Redesigning a minibinder for a core-binding domain protein

The target is a core-binding (CB) domain-containing protein from Bacillota.

Target sequence: MQSKPLTKLLEELEQELMRLGYTEGSLKFYRRRWKMLLDFAKSRGENYFSEQLGIDFVEKHFNILEKDFDKTLSQKDTQELRVIRMVGDFQLHHSVLRRYYKCLYPL

Starting binder sequence: SLSKEELLKILKKIIELAREDVSLAKEYSDRFKKVIKILKARGDYRAIWYVSDFAEIGYGYRYNLGKKGYSEEEINKITKEMFGIDFNN

Folding the sequences together gives this model.
């Protein structure tokens, strides 16, 4: 059973990003994509985030599924995937992984 | 042959290893790509999230290279070779 509507989930996620010190530029980028996600969910009559909703969204709006990983992916491709992956991660864990800090052991 | 879930677990393992030791990204990048291709061929698009995770490791490494004084051109070349991703698009 889903515990939280997507609108509420995204509101809480935005507040968490603000708490973590994300820049306004980053927040603007995320808000735009989250609005697209909300509109997509609404068009399908869906009020909750699911893994399948996320997959269908990135396929429709970013053409990600046609990309070939053994070729170079763009920075935009990876950032667009992160925006939606973050929603799923937050739904499951109520936290945001700070990707830059996960690479703490350089060569 | 491995199940879709076992293949996803392999992707997850590679991500975990590369997060702990970024040099393992280069070592495992070919296997990572092969598993992605297999999952896509089976219609399992859950693999795309691990593509994102792999790229995120690359962004962290790029930040570290910048802190060490590498030029933008050097960083682009090193990370493209290591991760197979064009970070300057």
């Amino acid at each position: 059973m889903q515990s939280k509507p997507l609108t509420k989930l995204l509101e809480e996620l935005e507040q968490e990003l603000m708490r973590l010190g994300y820049t306004e530029g980053s927040l603007k980028f995320y808000r735009r994509r989250w609005k697209m996600l909300l509109d997509f969910a609404k068009s399908r009559g869906e009020n909750y985030f699911s893994e399948q909703l996320g997959i269908d969204f990135v396929e429709k709006h970013f053409n990600i599924l046609e990309k070939d990983f053994d070729k170079t992916l763009s920075q935009k491709d990876t950032q667009e995937l992160r925006v939606i992956r973050m929603v799923g991660d937050f739904q499951l864990h109520h936290s945001v992984l700070r990707r830059y800090y996960k690479c703490l052991y350089p060569l | 042959s491995l199940s879709k879930e076992e293949l996803l677990k392999i992707l997850k393992k590679i991500i975990e290893l590369a997060r702990e030791d970024v040099s393992l990204a280069k070592e495992y990048s070919d296997r990572f790509k092969k598993v992605i291709k297999i999952l896509k061929a089976r219609g399992d698009y859950r693999a795309i999230w691990y593509v994102s995770d792999f790229a995120e490791i690359g962004y962290g490494y790029r930040y570290n290279l910048g802190k060490k004084g590498y030029s933008e051109e050097e960083i682009n070349k090193i990370t493209k070779e290591m991760f197979g991703i064009d970070f300057n698009n």

All structures and binding effects here come from computation, with nothing measured.

My read on Glu56Trp is that predicted affinity hardly changes. Glu56, in the binder's third helix, forms salt bridges with the target's Arg82 and Arg99. Tryptophan gives these up and leans against the target's Leu104 and Tyr105, so new nonpolar contact may offset the lost charge pairing. The starting design remains the running best.

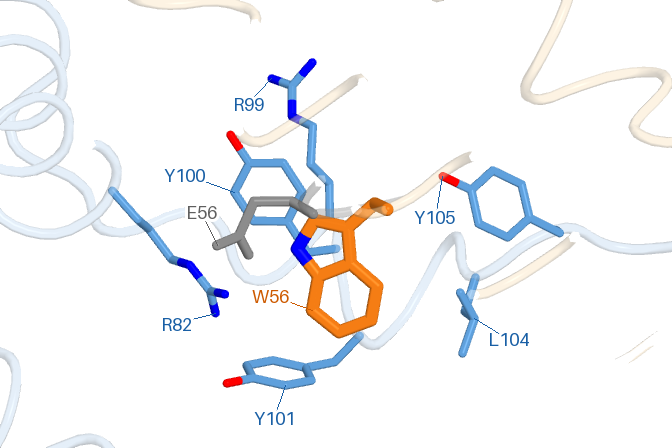
Glu56Trp near the target's Arg82, Arg99, Leu104 and Tyr105, with the old side chain gray, the new one orange and target residues blue. Throughout, dashed lines are the polar contacts of just the one model drawn; some don't hold up in repeat predictions, and the text doesn't count them.

Should Tyr59Lys + Ile85Glu be made, recognition of the target is predicted to deteriorate. Tyr59, in the third helix, hydrogen-bonds to the backbone of the target's Gln75, whereas lysine only rests against that residue. In a binder loop, Ile85 grazes the target's Phe69, Thr72 and Leu73, and glutamate makes no lasting contact. Either loss could matter, and neither substitution is kept.

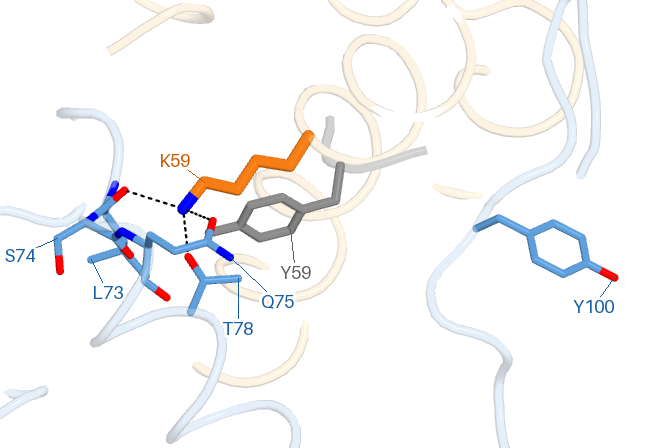
Tyr59Lys beside the target's Leu73, Ser74 and Gln75.

The predicted outcome of Ile36Val is better engagement of the target. Both side chains reach from the second helix to Phe69 in a target loop, so the local contact doesn't explain the gain. Elsewhere, the binder's Trp49 gains a hydrogen bond to the target's Glu51, and its Glu56 and Ile85 settle against the target's Thr78 and Thr72. Perhaps the smaller valine lets the surfaces seat better. This variant becomes the running best.

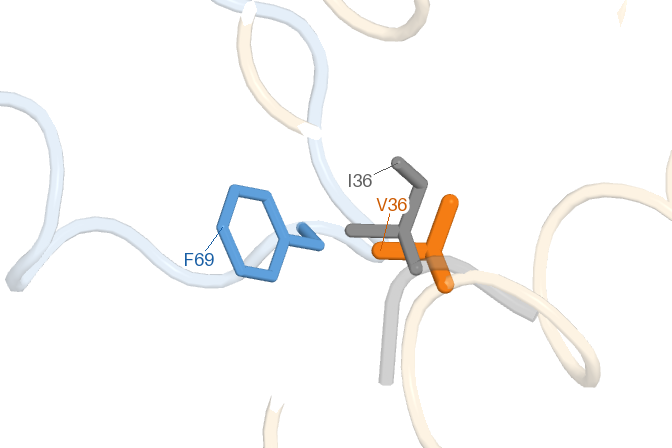
Ile36Val next to the target's Phe69.

Val51Ile + Phe87Val is a predicted loss for binding. At position 51 in the third helix, isoleucine touches the same target residues as valine, Phe69 and Leu73. Shortening the binder's loop residue Phe87 removes its contact with the target's Thr72, and the binder's Ile48 also loses the target's Leu81. Crowding at 51 or lost coverage at 87 could be responsible. The pair is dropped.

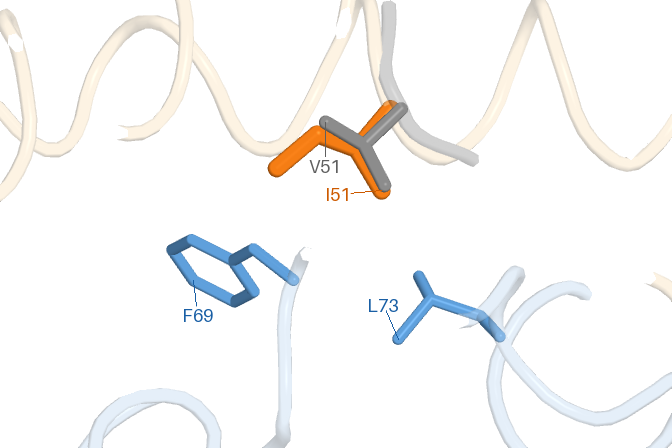
Val51Ile against the target's Phe69 and Leu73.

Arg19Leu + Glu56Asp compromises predicted affinity. Leucine in the first helix removes a positive charge near the target's Arg99 and only brushes its Tyr100. Aspartate keeps the salt bridge to the target's Arg82 and hydrogen-bonds to Thr78, which glutamate simply lay against. These changes look harmless, so the contacts leave the loss unexplained. The running best stands.

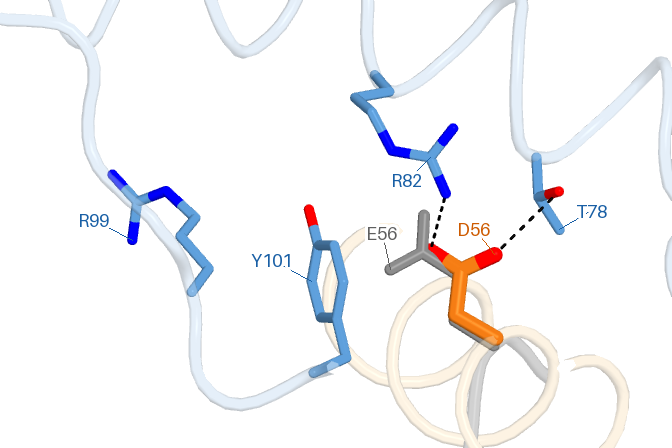
Glu56Asp with the target's Thr78 and Arg82.

I read Tyr59Leu as a probable loss in predicted affinity. In the running best, the tyrosine lies along the target's Ser74 and Gln75 and hydrogen-bonds to the backbone at Leu73 and Gln75. Leucine touches the target's Gln75, Thr78 and Tyr100 but has no polar group. Lysine also lost the backbone bonding, which suggests that this site favors a ring carrying a hydroxyl. Tyr59 stays.

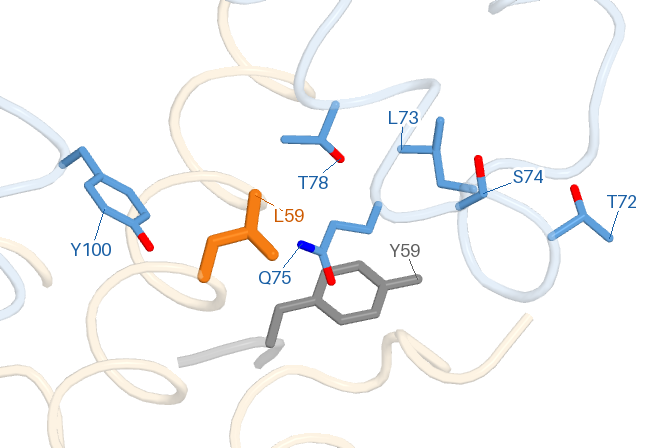
Tyr59Leu among the target's Leu73, Ser74, Gln75, Thr78 and Tyr100.

With Trp49Phe + Tyr61Phe, both in the third helix, recognition is expected to weaken. Trp49 sits against the target's helical residues Ile55, Leu81, Ile84 and Arg85 and hydrogen-bonds to Glu51. Phenylalanine covers that patch but lacks the ring NH for such a bond. Phe61 loses the tyrosine's contact with the target's Leu107, and the binder shifts position. The blame can't be divided, and both are discarded.

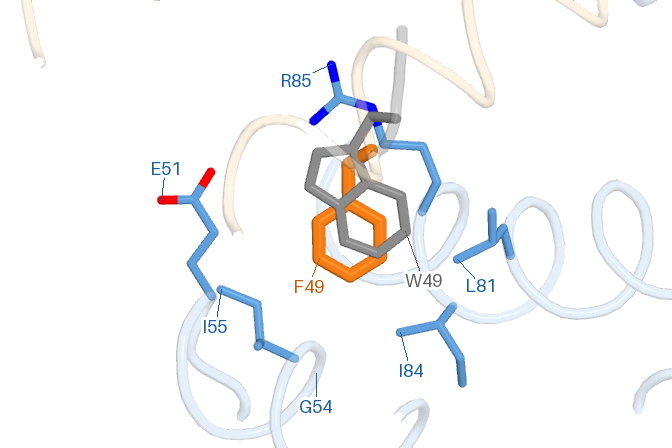
Trp49Phe with the target's Glu51, Ile55, Leu81, Ile84 and Arg85.

For Val36His + Glu56Met, the computed outcome is essentially unchanged engagement. Histidine only skims the target's Lys67 and Phe69, loosening valine's contact with the ring. Methionine gives up the salt bridge to the target's Arg82 and lies against Thr78 and Cys103. New hydrogen bonds from the binder's Lys40, Tyr45 and Asn89 to the target's Glu66 and Lys71 may compensate. The variant isn't adopted.

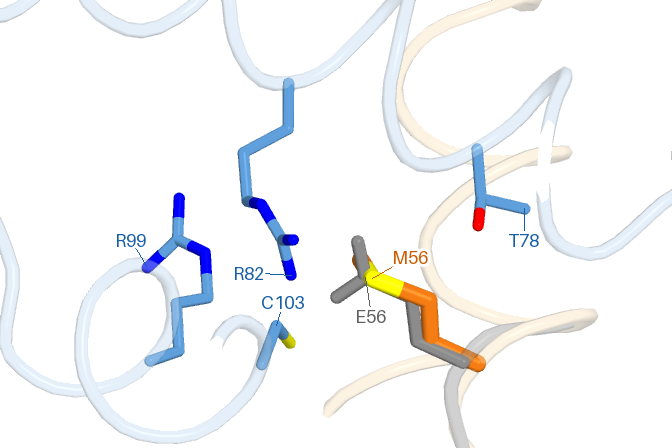
Glu56Met near the target's Thr78, Arg82 and Cys103.

Lys37Asn + Glu56Phe is a modelled loss for binding. Lys37, in the second helix, just reaches the target's Asp70, and asparagine falls away. Phenylalanine trades the salt bridge for nonpolar contact with the target's Arg82 and Tyr105, while the binder's Trp49 loses its bond to Glu51. Since tryptophan and methionine were tolerated at 56, the missing acid is unlikely to be the whole explanation. Neither substitution carries forward.

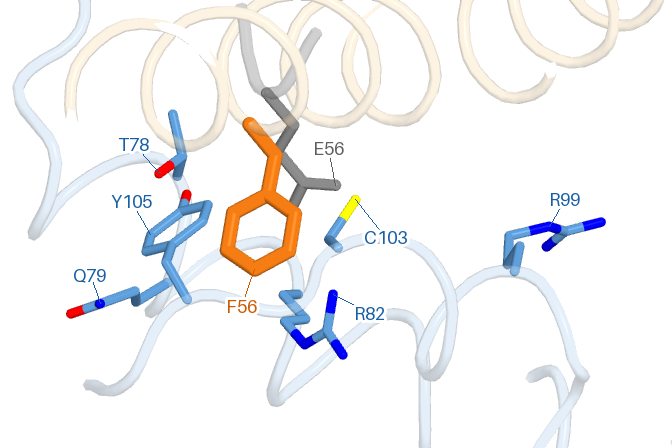
Glu56Phe near the target's Thr78, Arg82 and Tyr105.

Tyr50Ala + Tyr61Leu lowers predicted affinity. Alanine removes a glancing contact with the target's Arg85, while leucine preserves the contact with its Leu107. So little changes at the interface that the cause is unclear, though the tyrosines may help support the binder's third helix. Both are retained.

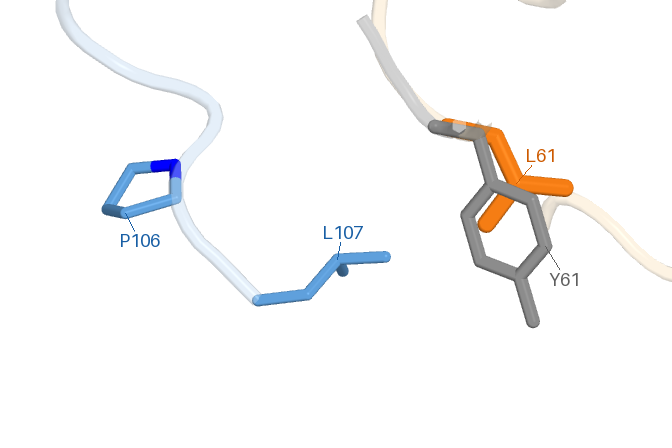
Tyr61Leu beside the target's Pro106 and Leu107.

My read on Lys37Arg + Asp53Gln is a gain in predicted affinity. Arginine turns a marginal contact with the target's Asp70 into a salt bridge, plausibly through its longer reach. In the third helix, glutamine replaces aspartate's salt bridge to the target's Arg85 with neutral contact. The binder's Lys40 and Asp86 also gain hydrogen bonds to the target's Leu65 and Thr72. Neither substitution is tested alone, and together they make the new running best.

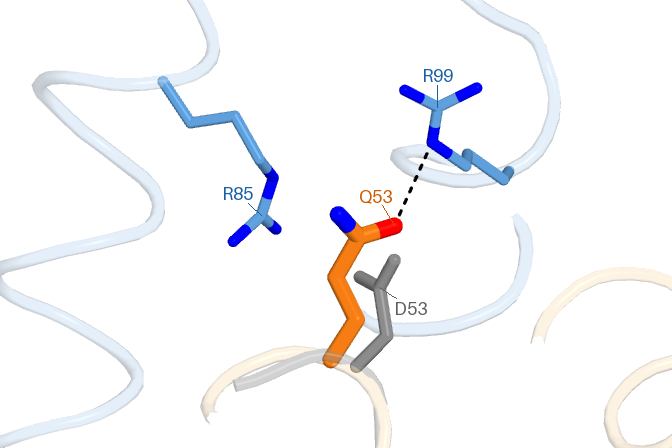
Asp53Gln near the target's Arg85 and Arg99.

Should Lys33Gln + Glu56Lys be made, predicted recognition deteriorates sharply. In the second helix, Lys33 rests on the target's Phe69, while glutamine only grazes Asp70. Glu56 pairs with the target's Arg82 and Arg85 at this stage, and lysine instead puts a positive charge beside Arg82. The binder moves, and its Arg37 loses the bridge to Asp70. Repulsion is a likely contributor, though this pair can't isolate it. The variant is set aside.

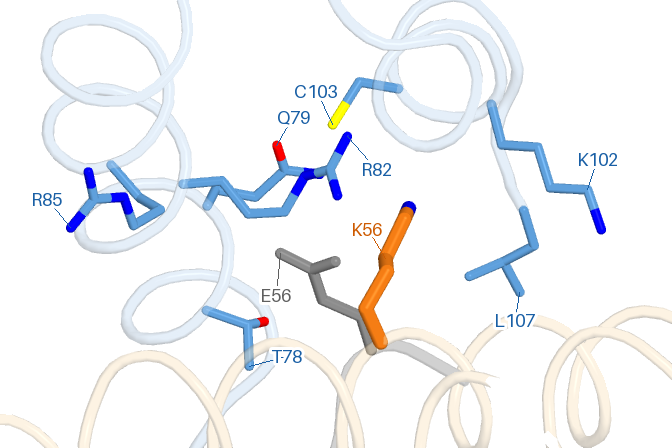
Glu56Lys facing the target's Thr78, Arg82 and Arg85.

The computed outcome of Tyr45Ser + Phe83His is poorer engagement. Serine, in the third helix, keeps tyrosine's contact with the target's Leu65 and adds Ile55, though it has much less surface to bury. Histidine, in the fourth helix, loses a faint contact with the target's Phe69. The binder shifts, and its Lys40 loses the backbone bond to Leu65. Either substitution could unsettle the fit, and the running best is unchanged.

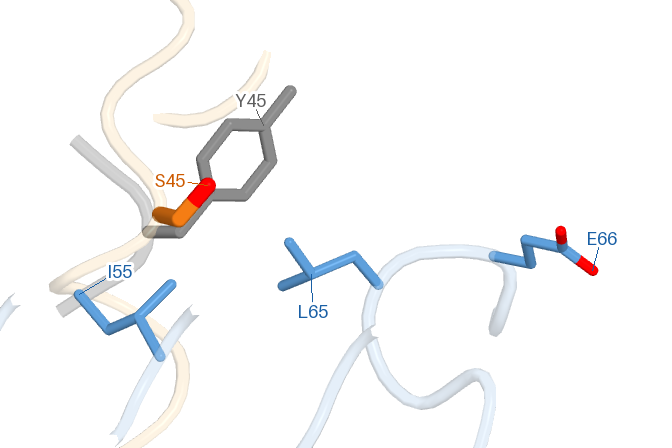
Tyr45Ser with the target's Ile55, Leu65 and Glu66.

Arg46Phe is a large predicted loss for binding. Arg46, in the third helix, lies against the target's Glu51, and phenylalanine touches both Glu51 and Ile55. Despite this extra contact, the binder is displaced, with its Phe32 leaving the target's Phe69 and its Trp49 leaving Leu81. A flexible, positive side chain probably suits this acidic neighbor better than a rigid ring, even without a modelled salt bridge. Arg46 stays.

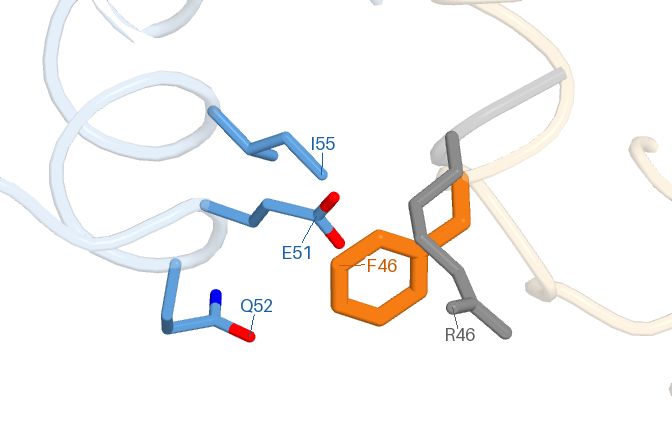
Arg46Phe near the target's Glu51, Gln52 and Ile55.

Gln53Glu leaves predicted affinity about where it is. Glutamate forms a salt bridge with the target's Arg85, which glutamine merely rests against. The charge pair may only repay the cost of shedding water, so an acid seems optional here. The running best keeps glutamine.

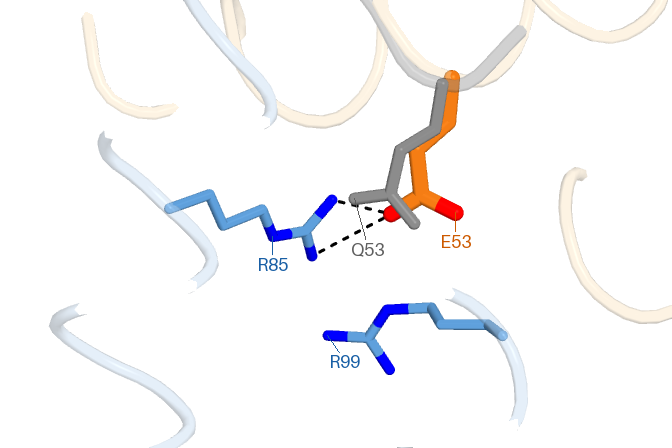
Gln53Glu beside the target's Arg85 and Arg99.

I read Arg46Trp as a probable loss in predicted affinity. Like phenylalanine, tryptophan adds the target's Ile55 to the contact with Glu51. Meanwhile the binder's Lys40 loses its hydrogen bond to the target's Leu65 and its salt bridge to Asp68. The penalty is smaller than with phenylalanine, so size alone is an unlikely cause, but both remove the positive charge beside Glu51. Arginine is kept again.

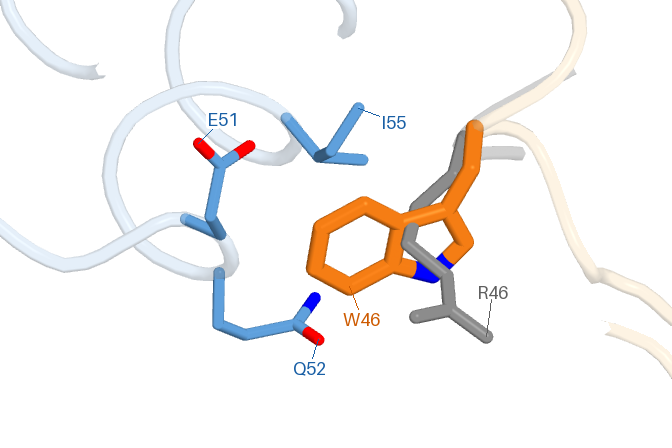
Arg46Trp near the target's Glu51, Gln52 and Ile55.

With Tyr45Lys + Tyr63Phe, recognition is expected to improve. Lysine keeps the contact with the target's Leu65, adds Ile55 and forms a salt bridge with Glu59. Its long carbon chain and charged tip seem to suit this mixed surface, offering what serine could not. Farther along the third helix, Phe63 meets the target's Tyr105, where tyrosine had no stable partner. The pair comes out ahead even though the binder's Arg37 loses its bridge to Asp70. The credit can't be split, and both join the running best.

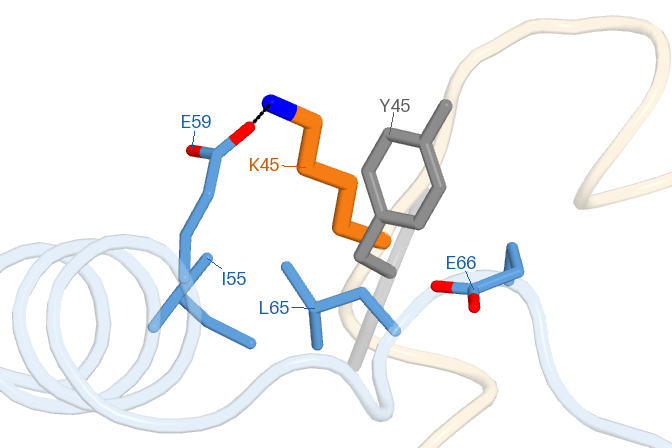
Tyr45Lys with the target's Ile55, Glu59 and Leu65.

The best design overall carries Ile36Val + Lys37Arg + Tyr45Lys + Asp53Gln + Tyr63Phe. It is predicted to bind far better than the starting design, and its modelled interface is a confident one.

Final binder sequence: SLSKEELLKILKKIIELAREDVSLAKEYSDRFKKVVRILKARGDKRAIWYVSQFAEIGYGYRFNLGKKGYSEEEINKITKEMFGIDFNN

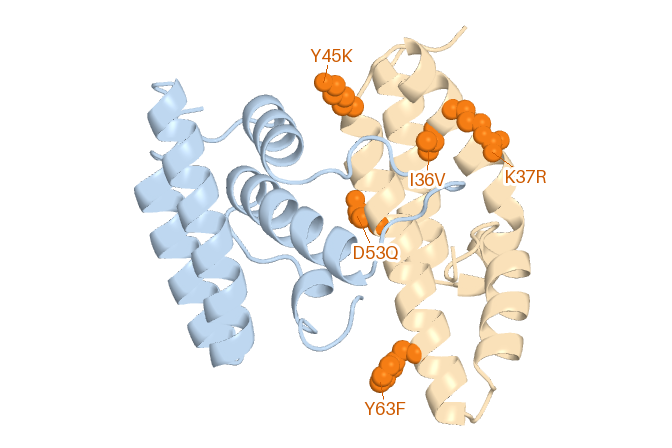
The final complex, with the target pale blue, the binder pale orange and side chains that differ from the start as orange spheres.

The predictions favor a binder that covers two nonpolar areas of this target. Around the target's Ile55, Leu65, Leu81 and Ile84, the binder's Ile48, Trp49 and Ser52 carry the interface, with tryptophan also hydrogen-bonding to Glu51. The target's loop residue Phe69 is surrounded by the binder's Phe32, Lys33, Val36, Val51 and Ile85, with valine preferred to isoleucine at 36. Tyrosine is favored at 59, where it can bond to the target's backbone, and phenylalanine at 63 adds aromatic contact with the target's Tyr105.

The target's acidic residues appear to suit long, positive binder side chains: Lys45 by Glu59, Arg46 by Glu51 and Lys40 by Asp68. Facing the target's arginines, binder position 53 accepts glutamine or glutamate, and position 56 takes glutamate but tolerates some neutral replacements. The predictions argue against aromatic rings at 46 and leucine at 59. Less certainly, because they come from paired substitutions, they also discourage a positive charge at 56 and smaller side chains at 49, 61 and 87.